The target was 60S ribosomal protein L27.

Target sequence: MIFKPNMIVLITNGRLAGKKAAVVKELENNMLLLAGISRTPEESPDYLPAWQKRRNMKFVTFIKKINMKHVLATRYKADVGLDALSAEKSPEDINSRAALNQEANKILKSAFEAKKAKWLFTKLQF

Starting nanobody, numbered sequentially along the chain: DVQLQASGGGSVQAGGSLRLSCVASQNIHDEVLMGWYRQVPGSQRERVALIWEDRTQYAGSVEGRFTISRDNAKNSIYLQMNNLKPEDSAVYYCRAIGSGSYWGQGTQVTVSS

Predicted complex (target, then binder):
Amino acid sequence: MIFKPNMIVLITNGRLAGKKAAVVKELENNMLLLAGISRTPEESPDYLPAWQKRRNMKFVTFIKKINMKHVLATRYKADVGLDALSAEKSPEDINSRAALNQEANKILKSAFEAKKAKWLFTKLQF
Amino acid sequence: DVQLQASGGGSVQAGGSLRLSCVASQNIHDEVLMGWYRQVPGSQRERVALIWEDRTQYAGSVEGRFTISRDNAKNSIYLQMNNLKPEDSAVYYCRAIGSGSYWGQGTQVTVSS
Repeated sequence: MIFKPNMIVLITNGRLAGKKAAVVKELENNMLLLAGISRTPEESPDYLPAWQKRRNMKFVTFIKKINMKHVLATRYKADVGLDALSAEKSPEDINSRAALNQEANKILKSAFEAKKAKWLFTKLQF
Repeated sequence: DVQLQASGGGSVQAGGSLRLSCVASQNIHDEVLMGWYRQVPGSQRERVALIWEDRTQYAGSVEGRFTISRDNAKNSIYLQMNNLKPEDSAVYYCRAIGSGSYWGQGTQVTVSS
């Protein structure tokens, strides 16, 4: 399977299993740099604590370097401007990954609010 | 919630075959990410095979020998296990992955030399 920038993939391993992400770029040693969605805003039942209601309204993204064997390619594309990311170096450093994630969050949140690439922002069923 | 029930385990000699089944309590369709995991005592569960739409993924140790499949009419996924080896002995679990994570009860597979 060939992975290209903007392809949407499903993560199949670890804590992020089931999450959707866009390929930012292919890296060395069969690795991919992904920018993905952890949480989109959703309304909470009134019985939940206030802290949980606030958490559920956050738009949360992640940056992840992952081996190609831990993702499934889909036919969906996320043409949302991720080519603007400053991802020239692999984000091995915690600070660099956090900064890159801040950039990705802005881009993805803008796309979410503009209702672009809708499939990226929905959860798998179940 | 989704209830999953795995079955089809048993004892078999090396080189033999078994077919595992996992029946879901709710309608399963192509956009549900499902699969099989296995665990030996004292170890973490390891991914064996996953299926989503017409896409599949296998652990390297089972590729070419195991085949995952889905039958939406029967709300089931299957794992056909061929050319079994003693190292395939484990408790096998089915799993559905989405907004939640749901596990079936395990089914024991024992492969003797």

All structures, and all judgments of whether a mutation strengthened, weakened or preserved binding, were computed rather than measured.

## Candidate 1: Q57G

Computationally, the binder carrying Q57G bound far less favorably than the starting design, which remained the template (the best design so far). In CDR2, Gln57 had packed against target Thr12 and hydrogen-bonded to it and to the backbone of target Lys69 and Val71. The glycine variant could not be placed confidently on the target, suggesting that this position needed a substantial side chain.

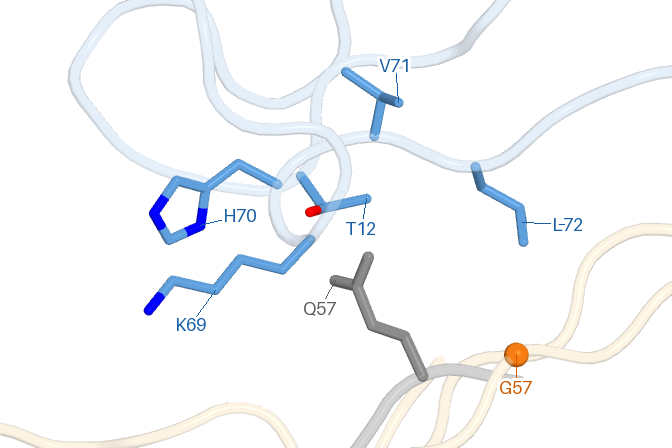
Q57G is shown with the old side chain in gray, the new residue in orange, and target Thr12, Lys69, His70, Val71 and Leu72 in blue. Dashes in these pictures mark polar contacts in a single prediction; only those that persist from model to model count as bonds in the text.

## Candidate 2: E53N+G100D

For the E53N+G100D variant, the predicted strength of binding grew, and both mutations entered the template. Glu53 in CDR2 had only grazed target Arg75, as had Gly100 in CDR3 with target Phe126. Neither replacement made a stable contact in this model, so the contacts did not explain the gain, and neither mutation could be credited alone.

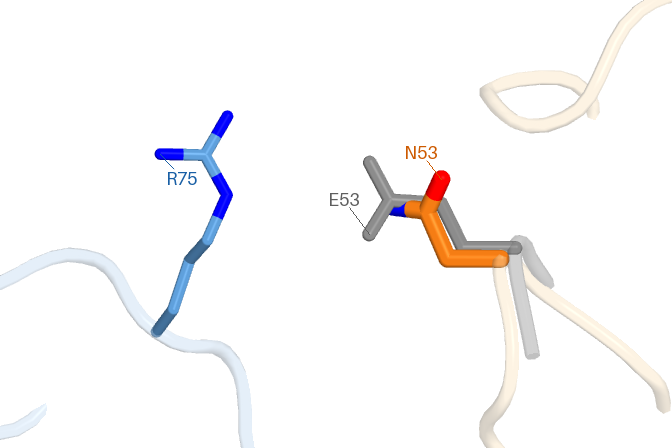
E53N is shown with target Arg75.

## Candidate 3: I97R

Predicted affinity for the I97R variant went down sharply, and the template was retained. Ile97 in CDR3 had lightly touched target Ala17, Gly18 and Leu124. Arginine packed against the first two and hydrogen-bonded to the Ala17 backbone, while binder Arg47 lost its hydrogen bond to target His70. Accommodating a long, charged side chain here may have cost more than the new contacts returned.

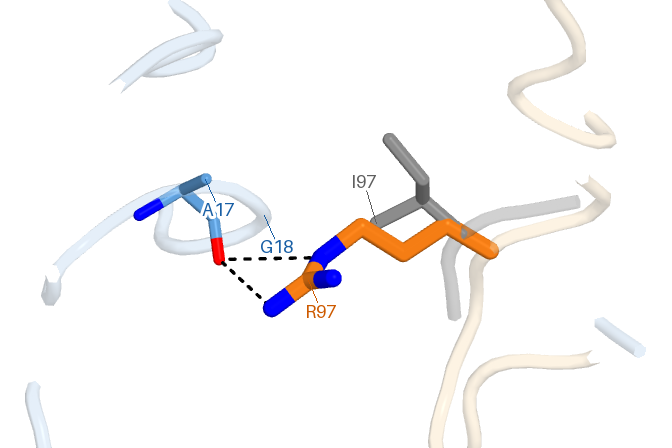
I97R is shown with target Ala17 and Gly18.

## Candidate 4: V32A

Following V32A, modelled binding was essentially unaltered, and the mutation was not carried forward. Both valine and alanine at this CDR1 position rested against target Phe126. Binder Ile28 lost its contact with that residue, while binder Gln57 gained one with target Leu72. A single methyl group appeared sufficient at position 32.

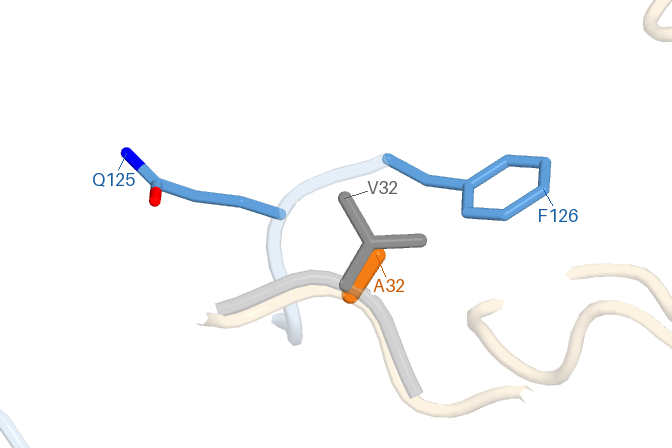
V32A is shown with target Gln125 and Phe126.

## Candidate 5: L50I

The L50I variant was predicted to be a weaker binder than the template and was set aside. Both isomers packed against target Thr12 from CDR2, but with isoleucine, binder framework residue Arg47 lost its hydrogen bond to the Thr12 backbone. Branching closer to the main chain may have disturbed the local fit despite the unchanged size.

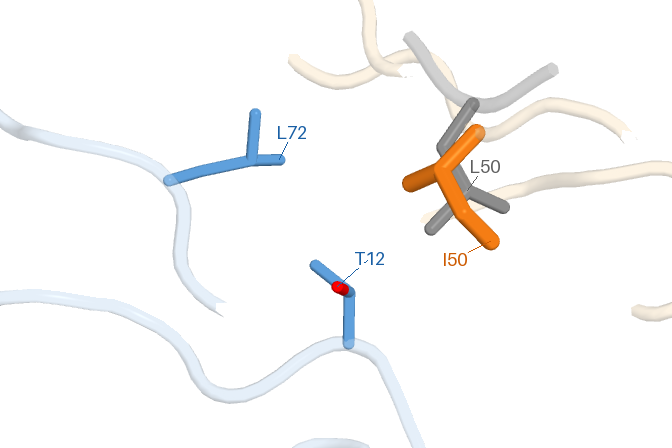
L50I is shown with target Thr12 and Leu72.

## Candidate 6: G98D

When G98D was introduced into the template, computed binding declined steeply, so glycine was kept. Gly98 in CDR3 had made only glancing contact with target Leu124 and Gln125, whereas aspartate packed against Leu124. Placing a carboxylate beside a nonpolar residue probably carried a desolvation cost, and the loop may also have relied on the flexibility of glycine.

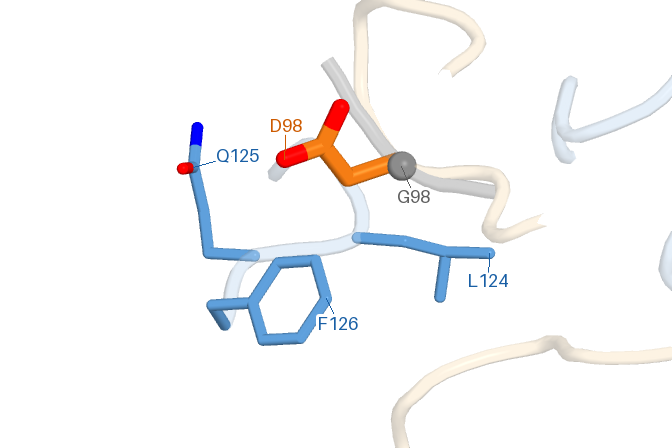
G98D is shown with target Leu124, Gln125 and Phe126.

## Candidate 7: E31Y+D100F

Computationally, the binder carrying E31Y+D100F bound much less favorably than the template, and neither mutation was retained. Glu31 in CDR1 had hydrogen-bonded to target Tyr76, while Asp100 in CDR3 had lacked a consistent partner. No reliable bound arrangement emerged once both acidic residues became aromatic, and the loss could not be assigned to either mutation.

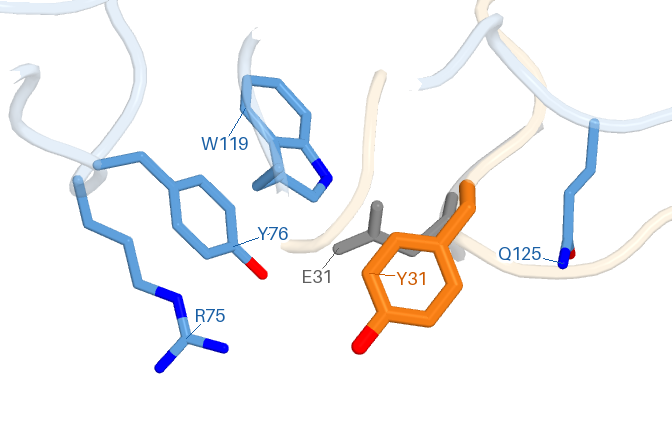
E31Y is shown with target Arg75, Tyr76, Trp119 and Gln125.

## Candidate 8: W52F

For the W52F variant, the computed strength of binding grew, and it became the template. Trp52 in CDR2 had packed against target Leu10, Thr74 and Trp119. Phenylalanine kept all three contacts and added target Leu72 and Leu124.

Elsewhere, binder Glu31 gained a salt bridge with target Arg75 and packing against Tyr76, and binder Leu33 reached target Leu10, although binder Gln57 stopped packing against target Thr12. The smaller ring plausibly sat better in this largely hydrophobic patch and let CDR1 approach more closely.

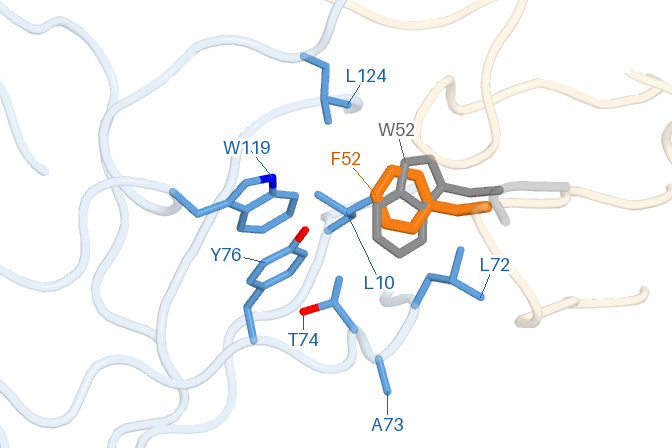
W52F is shown with target residues including Leu10, Leu72, Thr74, Trp119 and Leu124.

## Candidate 9: A96L

Predicted affinity for the A96L variant went up, and the mutation joined the template. Like alanine, leucine at this CDR3 position contacted the target's C-terminal Phe126, and its larger nonpolar surface probably covered that residue more fully.

Binder Gln26 replaced Ile28 among the contacts of target Phe126. Binder Arg55 gained a hydrogen bond to the backbone of target Thr74 and ceded its contact with target Leu72 to binder Gln57, while binder Arg47 lost a hydrogen bond to target Thr12.

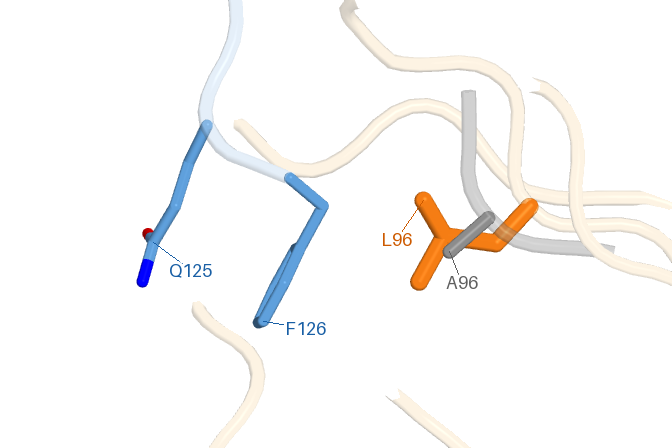
A96L is shown with target Gln125 and Phe126.

## Candidate 10: R55Y

Following R55Y, predicted binding was reduced, and the template kept arginine. Arg55 in CDR2 had hydrogen-bonded to the backbone of target Thr74. Tyrosine instead lay against target Met1 and the stretch from Leu72 to Arg75, and binder Arg95 and Ile97 both lost contact with target Thr12. The broader packing apparently did not compensate for these losses.

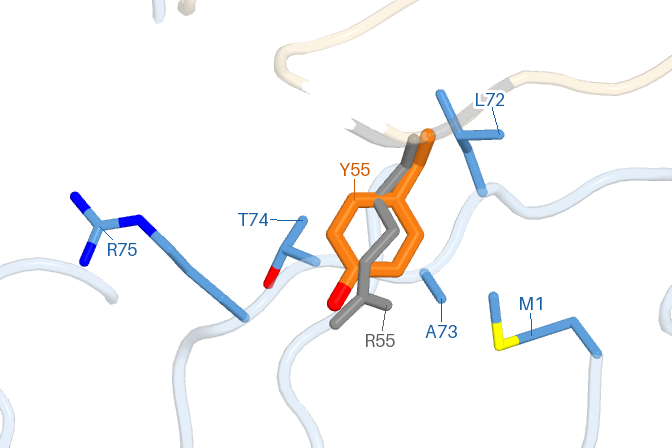
R55Y is shown with target Met1, Leu72, Ala73, Thr74 and Arg75.

## Candidate 11: R55G

The R55G variant was modelled as a far weaker binder than the template and was discarded. Glycine gave up the hydrogen bond to target Thr74 and merely brushed target Leu72. Binder Gln57 gained hydrogen bonds, but binder Arg95 and Ile97 again left target Thr12, and binder Ser99 lost its bond to the backbone of target Leu124. Together with R55Y, this suggested that aromatic packing could partly substitute for arginine, whereas glycine offered almost nothing.

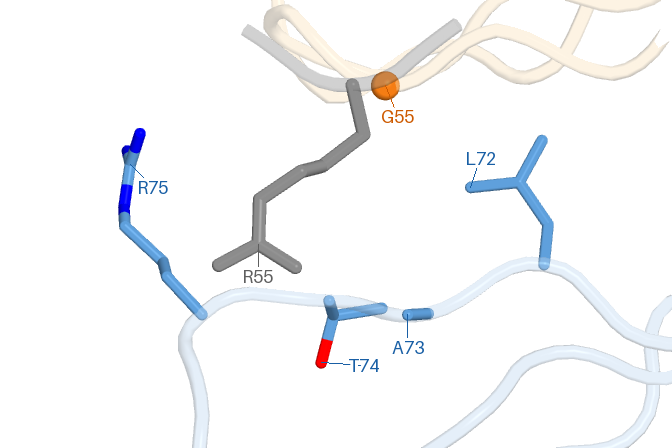
R55G is shown with target Leu72, Ala73, Thr74 and Arg75.

## Candidate 12: Q57M

When Q57M was introduced, predicted binding held about steady, and the template was unchanged. Binder Gln57 had hydrogen-bonded to the backbone of target Val71 and packed against Leu72, whereas methionine packed against both. At target Thr12, a hydrogen bond from binder Arg47 replaced the contacts of binder Arg95 and Ile97. Set beside Q57G in the starting design, this implied that filling the space mattered more than the amide group.

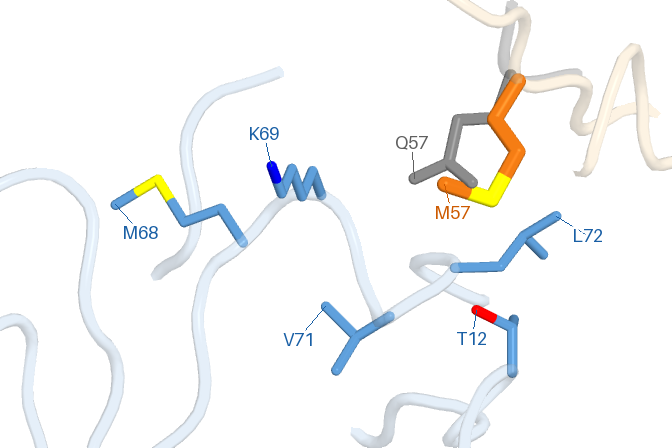
Q57M is shown with target Thr12, Met68, Lys69, Val71 and Leu72.

## Candidate 13: L33F+D100S

Computationally, the binder carrying L33F+D100S bound less favorably than the template, and the pair was dropped. In CDR1, phenylalanine kept the contacts of Leu33 with target Leu10 and Leu124 and added Thr12 and Leu72. Binder Asp100 had by now formed a backbone-to-backbone hydrogen bond with target Phe126, which serine scarcely reached.

Binder Ile97 also lost its packing against target Thr12 and Ala17, and binder Ser99 its bond to target Leu124. Either crowding by the new ring or the change at position 100 could have displaced CDR3.

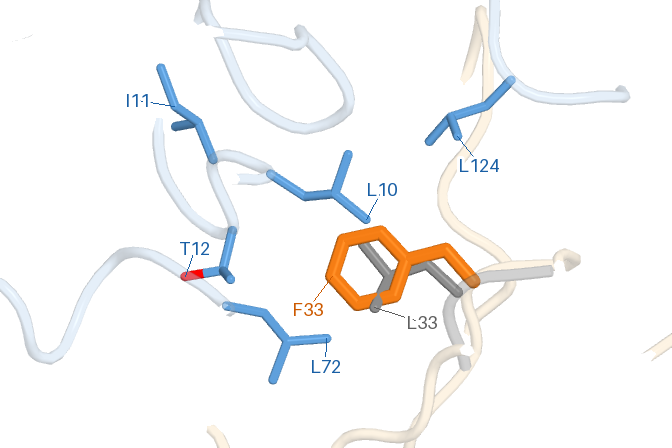
L33F is shown with target Leu10, Ile11, Thr12, Leu72 and Leu124.

## Candidate 14: L96M

For the L96M variant, the modelled strength of binding shrank, so leucine stayed. Methionine still contacted target Phe126, but binder Val2 and Gln26 no longer did, and binder Arg55 lost its bond to the backbone of target Thr74. Since leucine had also outperformed alanine, the site appeared to favor its branched shape as well as its nonpolar bulk.

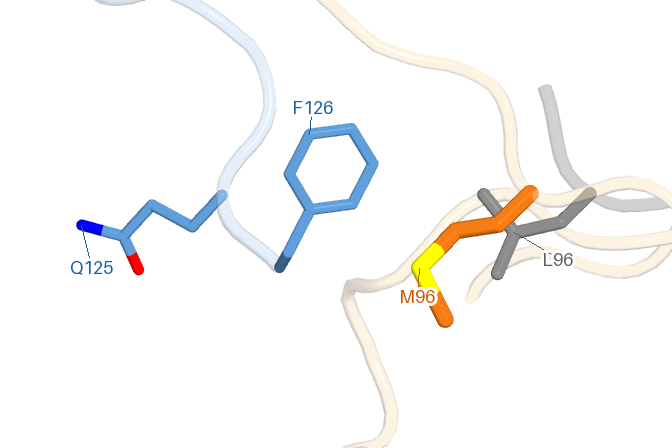
L96M is shown with target Gln125 and Phe126.

## Candidate 15: I51V+I97Y

Predicted affinity for the I51V+I97Y variant went down greatly, and the template stood. In CDR2, valine lost the marginal contact of Ile51 with target Leu72. In CDR3, tyrosine exchanged the packing of Ile97 against target Thr12 and Ala17 for contact with Gly18, and binder Arg95 and Ser99 lost their bonds to the backbone of target Thr12 and Leu124, respectively. Excess bulk at position 97 would agree with the I97R result, although a contribution from I51V could not be excluded.

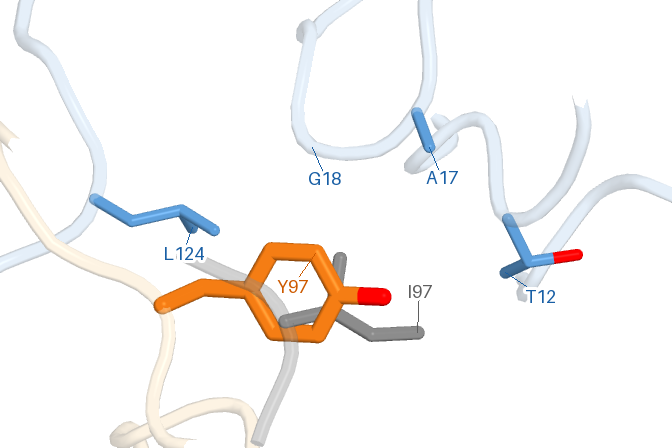
I97Y is shown with target Thr12, Ala17, Gly18 and Leu124.

## Candidate 16: S99G

Following S99G, computed binding was reduced, and serine was retained. Ser99 in CDR3 had hydrogen-bonded to the backbone of both target Leu124 and Phe126, whereas glycine bonded only to Leu124. Binder Arg47 gained hydrogen bonds to target Thr12 and His70, but binder Glu31, Leu33 and Phe52 lost contacts with target Trp119, Leu10 and Leu72, respectively. Serine may have held the target's tail in a position that also supported these neighboring contacts.

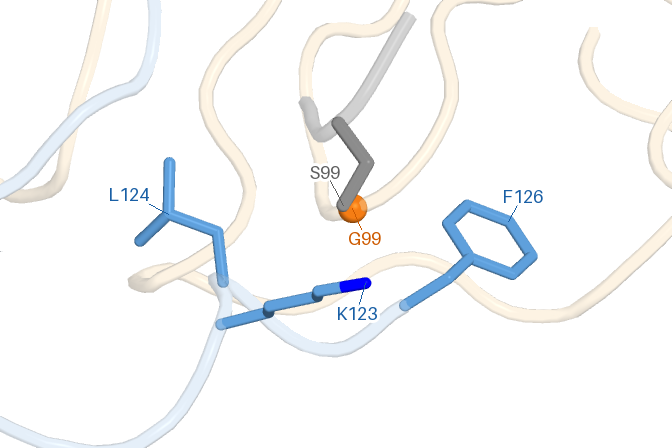
S99G is shown with target Lys123, Leu124 and Phe126.

## Final design and predicted preferences

The best design was candidate 9, which carried W52F+E53N+A96L+G100D and was predicted to bind far better than the starting nanobody, with a confidently modelled interface.

Final sequence: DVQLQASGGGSVQAGGSLRLSCVASQNIHDEVLMGWYRQVPGSQRERVALIFNDRTQYAGSVEGRFTISRDNAKNSIYLQMNNLKPEDSAVYYCRLIGSDSYWGQGTQVTVSS

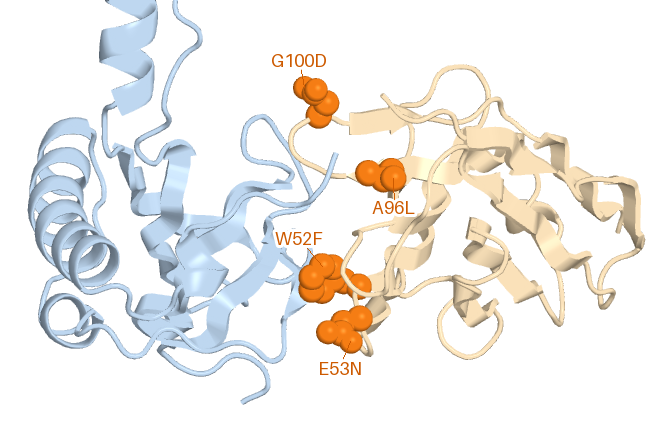
The final complex is shown with the target in pale blue, the binder in pale orange, and side chains that differ from the start as orange spheres.

The predictions favored closely fitted nonpolar side chains at two sites. The target patch of Leu10, Leu72, Thr74, Trp119 and Leu124 preferred phenylalanine to tryptophan at binder position 52, with Leu33 alongside. Target Phe126 preferred leucine to alanine or methionine at binder position 96 and was also contacted by binder Val2, Gln26, Tyr102 and Val32, the last of which tolerated alanine.

Around these sites, the models favored hydrogen bonds to the target backbone from binder Arg55 and Ser99, and a side chain the size of glutamine or methionine at position 57. The best design also paired binder Glu31 with target Arg75, Tyr76 and Trp119, and retained Asn53 and Asp100, whose benefit was seen only jointly.

The predictions argued against glycine at binder positions 55, 57 and 99, isoleucine in place of Leu50, aspartate in place of Gly98, and arginine or possibly other large residues in place of Ile97. Larger side chains that added contacts of their own often cost others nearby, so the favored residues were those that fitted their site while keeping the surrounding interface engaged.